The target was a phage tail protein from Salmonella enterica, possibly a single domain of it. The site of interest lay mostly on helices, with a short stretch of loop. The binder was a nanobody (VHH) of 126 residues.

Target sequence: MSSLKKALLSATPEAVPCHLLGIDAFIRRMSAMELIQYDEGISAAREKDDARATVMLSAGLILSAMVTDKGVPYAREDLPTEEEIAGKFDHGAIIDAVSKIQRCSYGTLEEAEKN

Starting nanobody: QVQLVESGGGLVQAGGSLRLSCAASGRTFIIGTMGWFRQAQGKEREFVATINLIGDSTYYTNSVKGRFTISRDDATNTVYLQMNSLKPEDTAIYYCAASPLQLPGGRMLESEVAYWGQGTQVTVSS

The predicted pose of the binder on its target:
């Protein structure tokens, strides 16, 4: 077993404190592949004017970014579904949450939180 | 909050060119994407072009591809729309728009726009 391979793939992501969706929570940086998949999904949905798909993809991104204060993902049963998020929160709240997750992943979260 | 101010509109003959500018001021660090919409008289406002902060990726509506170019000056928080080979169908009020979302490679929906400019008239005579 390669110790470098294990070290690189075992690192726990940093938990970043963030106020989103009306609560104080922790989020993580998204992987490069997660960002690509989200961007491609959103682009396809927006080309079709599929507002439902854009909201569901956004809710999915938010839920996938949430971690404990130790950077550990939540079990699926401990999180609401994408439909529950879309049914509870208005569009502005969802946009705000997504923008904070994006900024965290691109290194600008500290400026966004100071808003 | 963010204020957006457009300039560069006017009257031009078909086949001509114009360059629109949009200067952002205020809390500009919250902007992830900027772009342009336009509204012809009696029609709904439509998306024209967008540019994001990450990698300067751009996206254009089909009717302007190859004729319009959106660009950004990072030092001045200004976005430009270079409009070449203008047609009478391009006549509209052009609105600068800004979103907090990072949208590399995708168009901006009106529902995602947090800040609008006042609009600048572009009139293309035949």
């Amino acid at each position: 077993m390669s110790s470098l391979k294990k070290a690189l793939l075992s690192a726990t992501p940093e938990a970043v404190p963030c106020h989103l969706l009306g609560i104080d929570a922790f989020i993580r940086r998204m992987s490069a592949m997660e960002l690509i998949q989200y961007d491609e999904g959103i682009s396809a949905a927006r080309e079709k004017d599929d507002a439902r798909a854009t909201v569901m993809l956004s809710a999915g991104l938010i839920l996938s970014a949430m971690v404990t204060d130790k950077g550990v993902p939540y079990a699926r049963e401990d999180l609401p579904t994408e439909e529950e998020i879309a049914g509870k929160f208005d569009h502005g709240a969802i946009i705000d949450a997504v923008s904070k997750i994006q900024r965290c992943s691109y290194g600008t979260l500290e400026e966004a939180e100071k808003n | 909050q963010v204020q957006l101010v457009e300039s560069g509109g006017g009257l031009v003959q078909a086949g001509g060119s114009l360059r629109l500018s949009c200067a952002a001021s205020g809390r500009t660090f919250i902007i992830g994407t900027m772009g342009w919409f336009r509204q012809a008289q009696g029609k709904e406002r439509e998306f024209v072009a967008t540019i994001n902060l990450i990698g300067d990726s751009t996206y254009y509506t089909n009717s302007v591809k190859g004729r319009f170019t959106i660009s950004r000056d990072d030092a001045t928080n200004t976005v430009y729309l270079q409009m070449n080979s203008l047609k009478p169908e391009d006549t509209a009020i052009y609105y600068c728009a800004a979103s907090p979302l990072q949208l590399p490679g995708g168009r901006m929906l009106e529902s995602e726009v947090a800040y609008w400019g006042q609009g600048t008239q572009v009139t293309v005579s035949s």

On the target, the site comprised helical residues I42, R46, E47, A51, T54, H91, I95, V98, S99, Q102, R103 and Y106, and loop residues D49 and D50. Numbering ran sequentially along each chain and followed no antibody scheme. All structures and effects described here were computed, not measured, and real binding may differ.

Each variant carried one substitution in the nanobody and was compared with the parent sequence, meaning the best design up to that point. The starting nanobody could not be placed reliably on the target.

## Variant 1: P100I

The prediction for P100I, in CDR3, was a setback. Isoleucine freed the backbone from the constraint of the proline ring, but neither version had a reliable placement, so contacts could not explain the result.

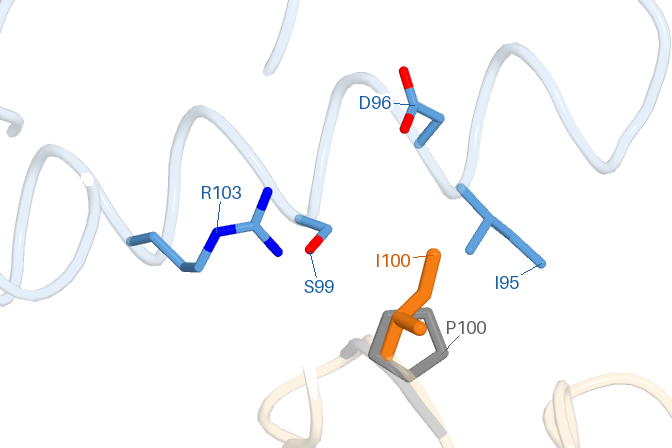
P100I near target I95, D96, S99 and R103, with the old side chain in gray, the new one in orange and target residues in blue. Only one of the repeated predictions is pictured each time, with dashes for its possible hydrogen bonds; the text goes by what most predictions agree on, which may be fewer bonds.

## Variant 2: L101W

The model suggested that L101W left affinity for the target lower than before. A much larger aromatic side chain replaced this CDR3 leucine. Bulk may have been the problem, although the binding geometry was uncertain with either residue.

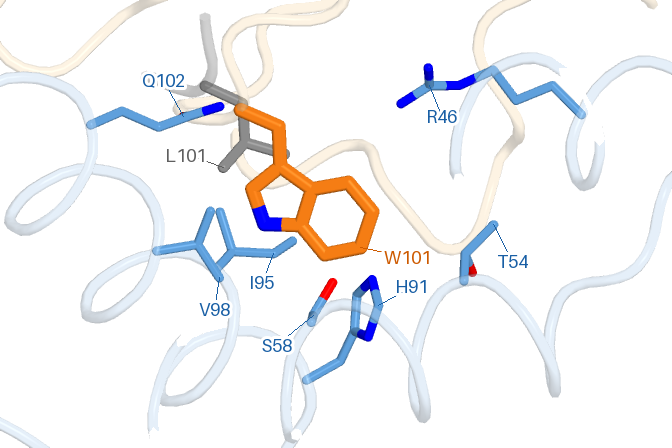
L101W with target residues including R46, H91, I95, V98 and Q102.

## Variant 3: G105F

Once G105F was made, the binder was predicted to hold the target more loosely than the parent sequence did. Replacing glycine can restrict the turns available to a loop such as CDR3, but there were no trustworthy contacts to support an explanation.

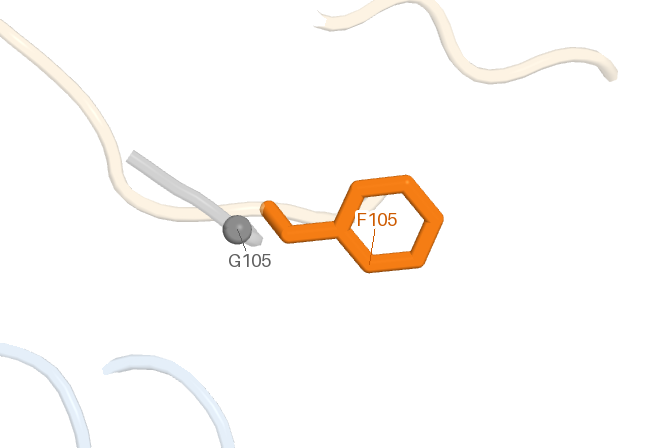
G105F, with no target residue close enough to be drawn.

## Variant 4: E112N

Introducing E112N lowered predicted binding. This CDR3 side chain became shorter and lost its negative charge, while the nanobody's position on the target remained unresolved.

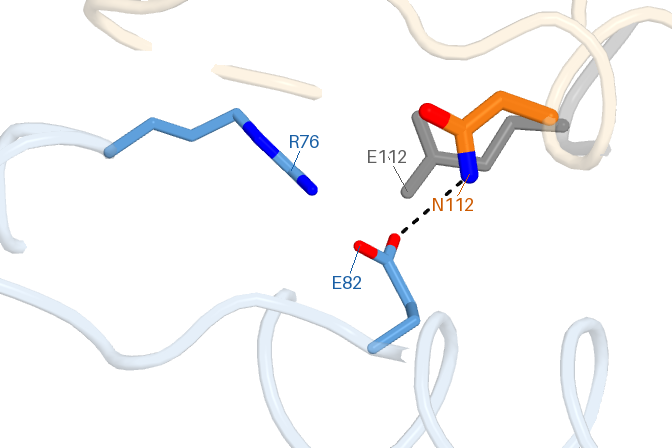
E112N near target R76 and E82, with the old binder laid onto the new pose.

## Variant 5: E112L

The E112L variant was expected to bind more weakly than the parent sequence. It too lacked a dependable placement. With both a polar and a hydrophobic replacement faring worse, the glutamate's charge seemed worth keeping.

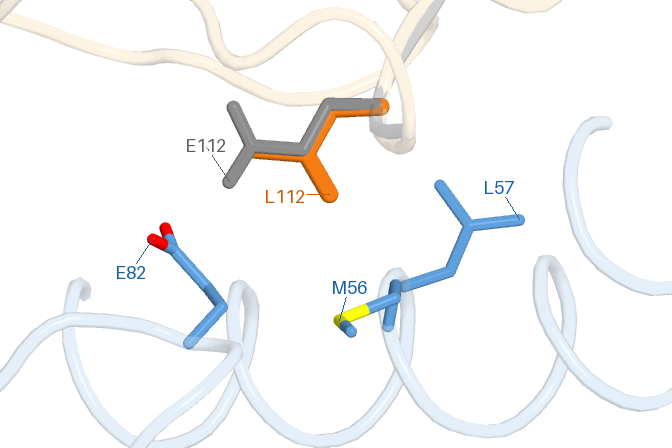
E112L near target M56, L57 and E82, with the old binder laid onto the new pose.

## Variant 6: I31K

For I31K, in CDR1, the computed result was a step back. A flexible, positively charged side chain replaced a branched hydrophobic one. Neither complex was defined well enough to show why this hurt.

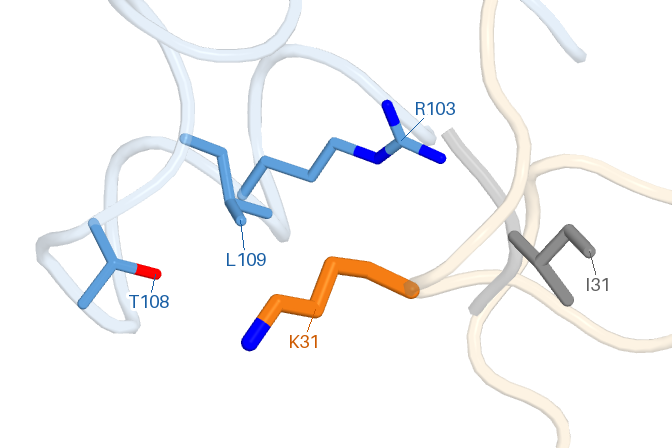
I31K with target R103, T108 and L109.

## Variant 7: L103Q

According to the model, L103Q left affinity below that of the parent sequence. Glutamine put a polar amide at a hydrophobic CDR3 position. This hinted at a preference for nonpolar character, though no target partner could be assigned to either residue.

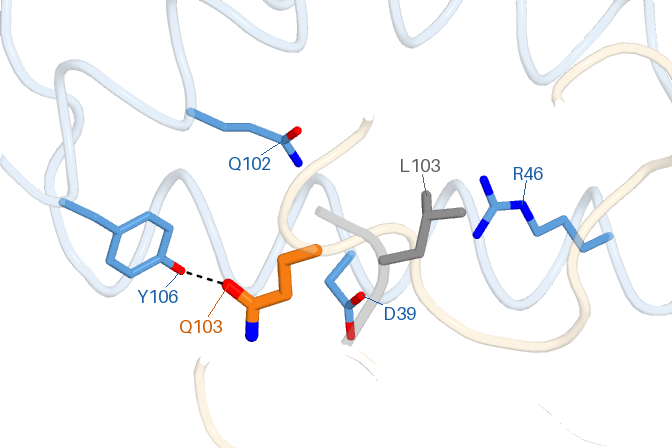
L103Q with target D39, R46, Q102 and Y106.

## Variant 8: L109I

With L109I in place, the binder's predicted grip was looser than that of the parent sequence. The CDR3 side chain kept its size and hydrophobicity, but its branch moved closer to the backbone. Shape may have mattered, although the interface was again too uncertain to interpret.

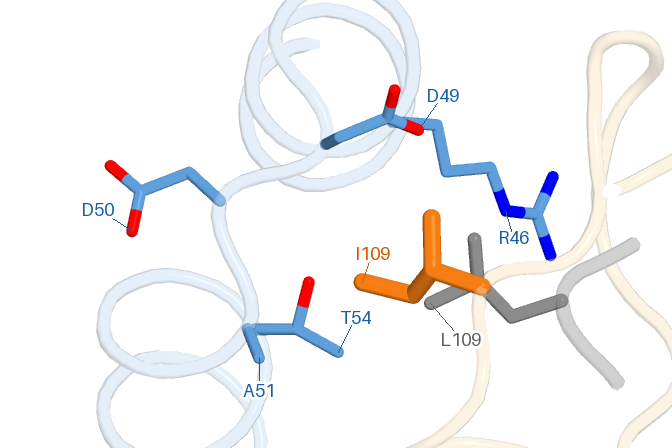
L109I with target R46, D49, D50, A51 and T54.

## Variant 9: R107K

Introducing R107K raised predicted binding to the target. With arginine at this CDR3 position, the nanobody had no settled placement. With lysine it took up a well-defined one, in which K107 lay against target R46 and formed a salt bridge with target D49.

Both side chains were positive, so charge alone could not account for the gain. Lysine's compact amino group may have reached the aspartate more easily than a broad guanidinium group could beside the target's own arginine. R107K was carried forward into the parent sequence.

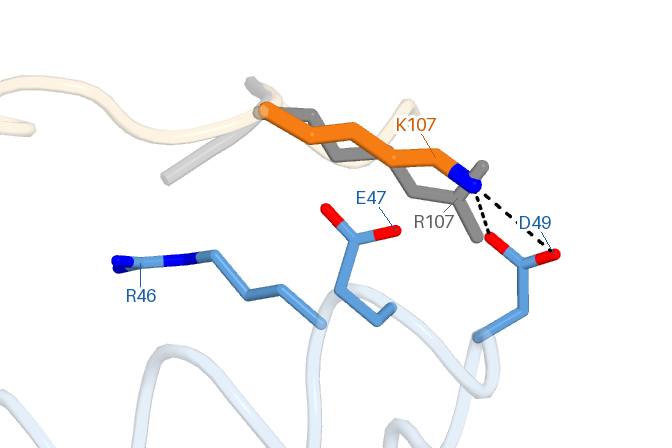
R107K with target R46, E47 and D49.

## Variant 10: L103D

The L103D variant was expected to bind far more weakly than the parent sequence. Binder L103 had rested against target R46, and with aspartate there the complex could no longer be modelled reliably.

An acid beside an arginine might look attractive, but arginine also offers a hydrocarbon stem and a flat face for packing. Together with L103Q, the result suggested that this position needed a nonpolar surface.

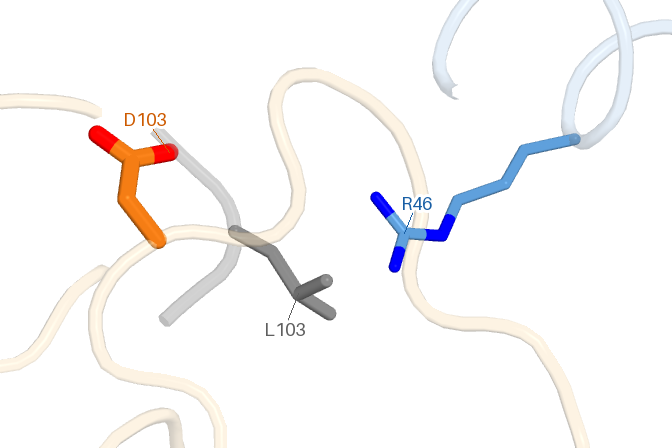
L103D beside target R46, with the variant laid onto the earlier design's pose.

## Variant 11: F29E

The prediction for F29E, in CDR1, was a large improvement. Binder F29 had only grazed target R103, whereas E29 made a backbone hydrogen bond with it. Binder I31 also gained a backbone hydrogen bond with that arginine, while binder E112 lost its packing against target I95.

Exchanging a poorly engaged aromatic ring for an acid may have helped CDR1 settle beside the positive side chain. No salt bridge appeared, however, so a role for the charge remained an inference. F29E joined R107K in the parent sequence.

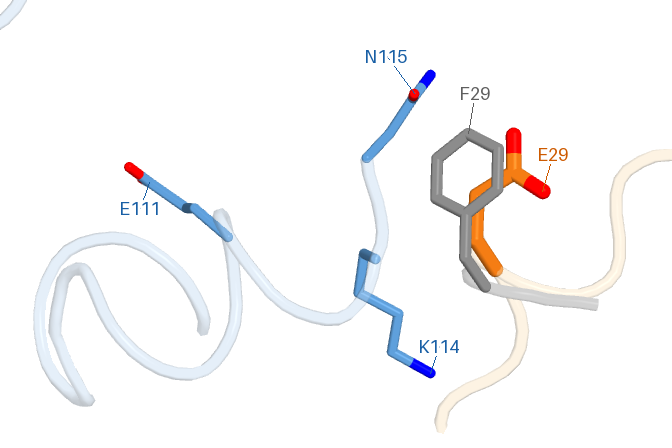
F29E with target E111, K114 and N115.

## Variant 12: P100V

The model suggested that P100V left affinity about where it was. Binder P100 had sat against target I95. Valine leaned on target S99 instead, and binder L101 also picked up contact with that serine. The new packing apparently made up for the old without adding to it, and the parent sequence kept its proline.

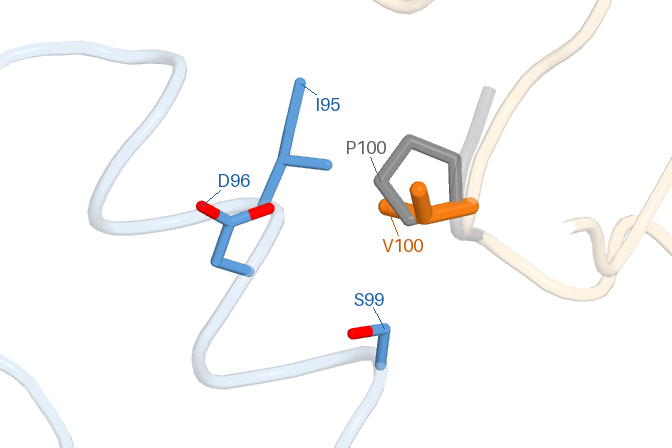
P100V with target I95, D96 and S99.

## Variant 13: L103I

Once L103I was made, the binder was predicted to grip the target more tightly than the parent sequence did. Both leucine and isoleucine packed against target R46, and the backbone hydrogen bond between binder I31 and target R103 disappeared, so the contacts did not explain the gain.

Isoleucine preserved the nonpolar character that glutamine and aspartate had removed, and its branching may have suited the loop better. L103I was kept, making the parent sequence F29E+L103I+R107K.

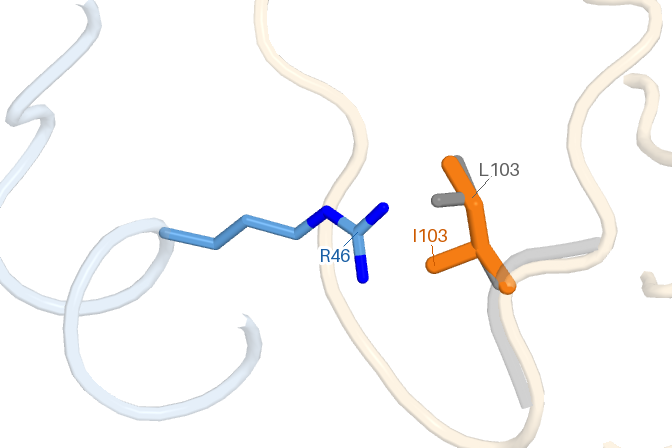
L103I beside target R46.

## Variant 14: I30N

Introducing I30N left predicted binding essentially intact. In CDR1, I30 had made a backbone hydrogen bond with target R103, and asparagine was also hydrogen bonded to that residue. Keeping a link to the arginine seemed to matter more than whether this side chain was hydrophobic or polar. The substitution was not carried forward.

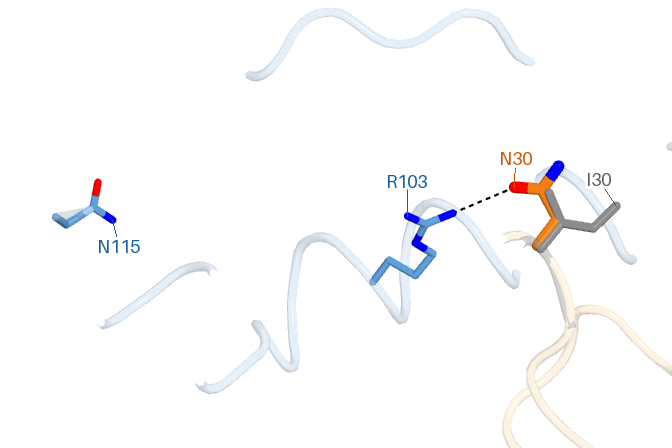
I30N with target R103 and N115.

## Variant 15: L109A

Compared with the parent sequence, the L109A variant was expected to bind more weakly. Binder L109 had nestled against target R46, D49 and A51, whereas alanine made no lasting contact. Binder S111 also came away from target H91, although binder L101 gained packing against target S99.

A methyl group was probably too small to fill the space. Since L109I had also fared worse, albeit in the starting nanobody, both the size and the shape of leucine appeared useful. Leucine stayed.

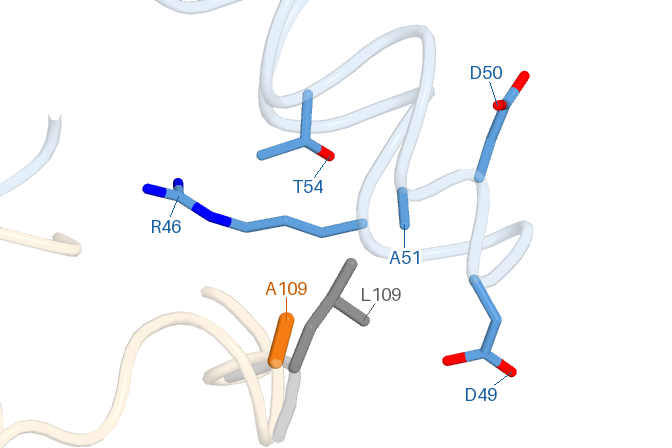
L109A with target R46, D49, D50, A51 and T54.

## Variant 16: E112L

For E112L, this time made on F29E+L103I+R107K, the computed result was a large setback. Binder E112 had both packed against target R46 and formed a salt bridge with it. With leucine, the nanobody lost its reliable placement altogether.

Leucine could offer packing but no countercharge, so loss of the salt bridge was a plausible cause. That reading agreed with the earlier declines on removing this charge, and the parent sequence was unchanged.

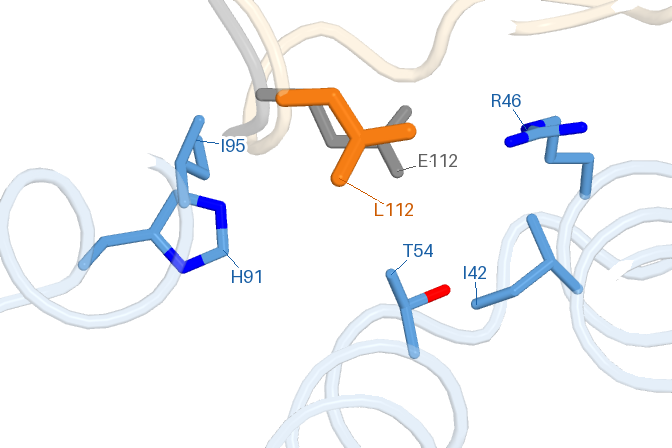
E112L with target I42, R46, T54, H91 and I95.

## The final design and what the target favored

The best design overall was F29E+L103I+R107K. It was predicted to bind far better than the starting nanobody, and its interface was modelled with confidence.

Final sequence: QVQLVESGGGLVQAGGSLRLSCAASGRTEIIGTMGWFRQAQGKEREFVATINLIGDSTYYTNSVKGRFTISRDDATNTVYLQMNSLKPEDTAIYYCAASPLQIPGGKMLESEVAYWGQGTQVTVSS

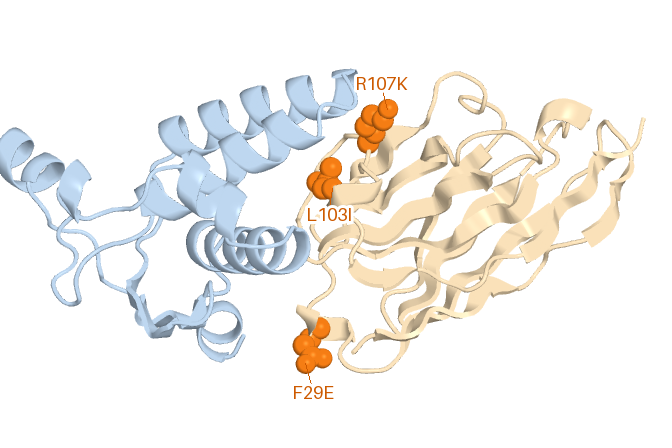
The whole final complex, with the target in pale blue, the binder in pale orange and the side chains that differ from the start as orange spheres.

The predictions favored a CDR3 that surrounded target R46 with both packing and complementary charge. On the binder, this meant isoleucine at 103 against that arginine, leucine at 109 across target R46, D49 and A51, lysine at 107 paired with target D49, and glutamate at 112 paired with target R46.

The rest of CDR3 extended the interface. Binder P100 and L101 covered target I95, with L101 also reaching target V98, and binder S111 lay against target H91. Binder Q102 made a backbone hydrogen bond with the target's own Q102 and packed against it and target Y106. In CDR2, Y59 was hydrogen bonded to target E47. Binder positions 59, 102 and 111 were never varied, so their preferences remained unknown. In CDR1, E29 and I30 held target R103 through backbone hydrogen bonds. Glutamate was strongly preferred to phenylalanine at 29, while asparagine was tolerated at 30, as was valine at 100 in CDR3.

The predictions argued most strongly against putting aspartate at binder position 103 or replacing the acid at 112 with leucine, and also against shrinking L109. I31K, P100I, L101W, L103Q, G105F, L109I and E112N were disfavored too, though only tested where the binding geometry was uncertain. Overall, the modelled target favored well-fitted aliphatic side chains at binder positions 103 and 109, a lysine at 107, and acids at 29 and 112.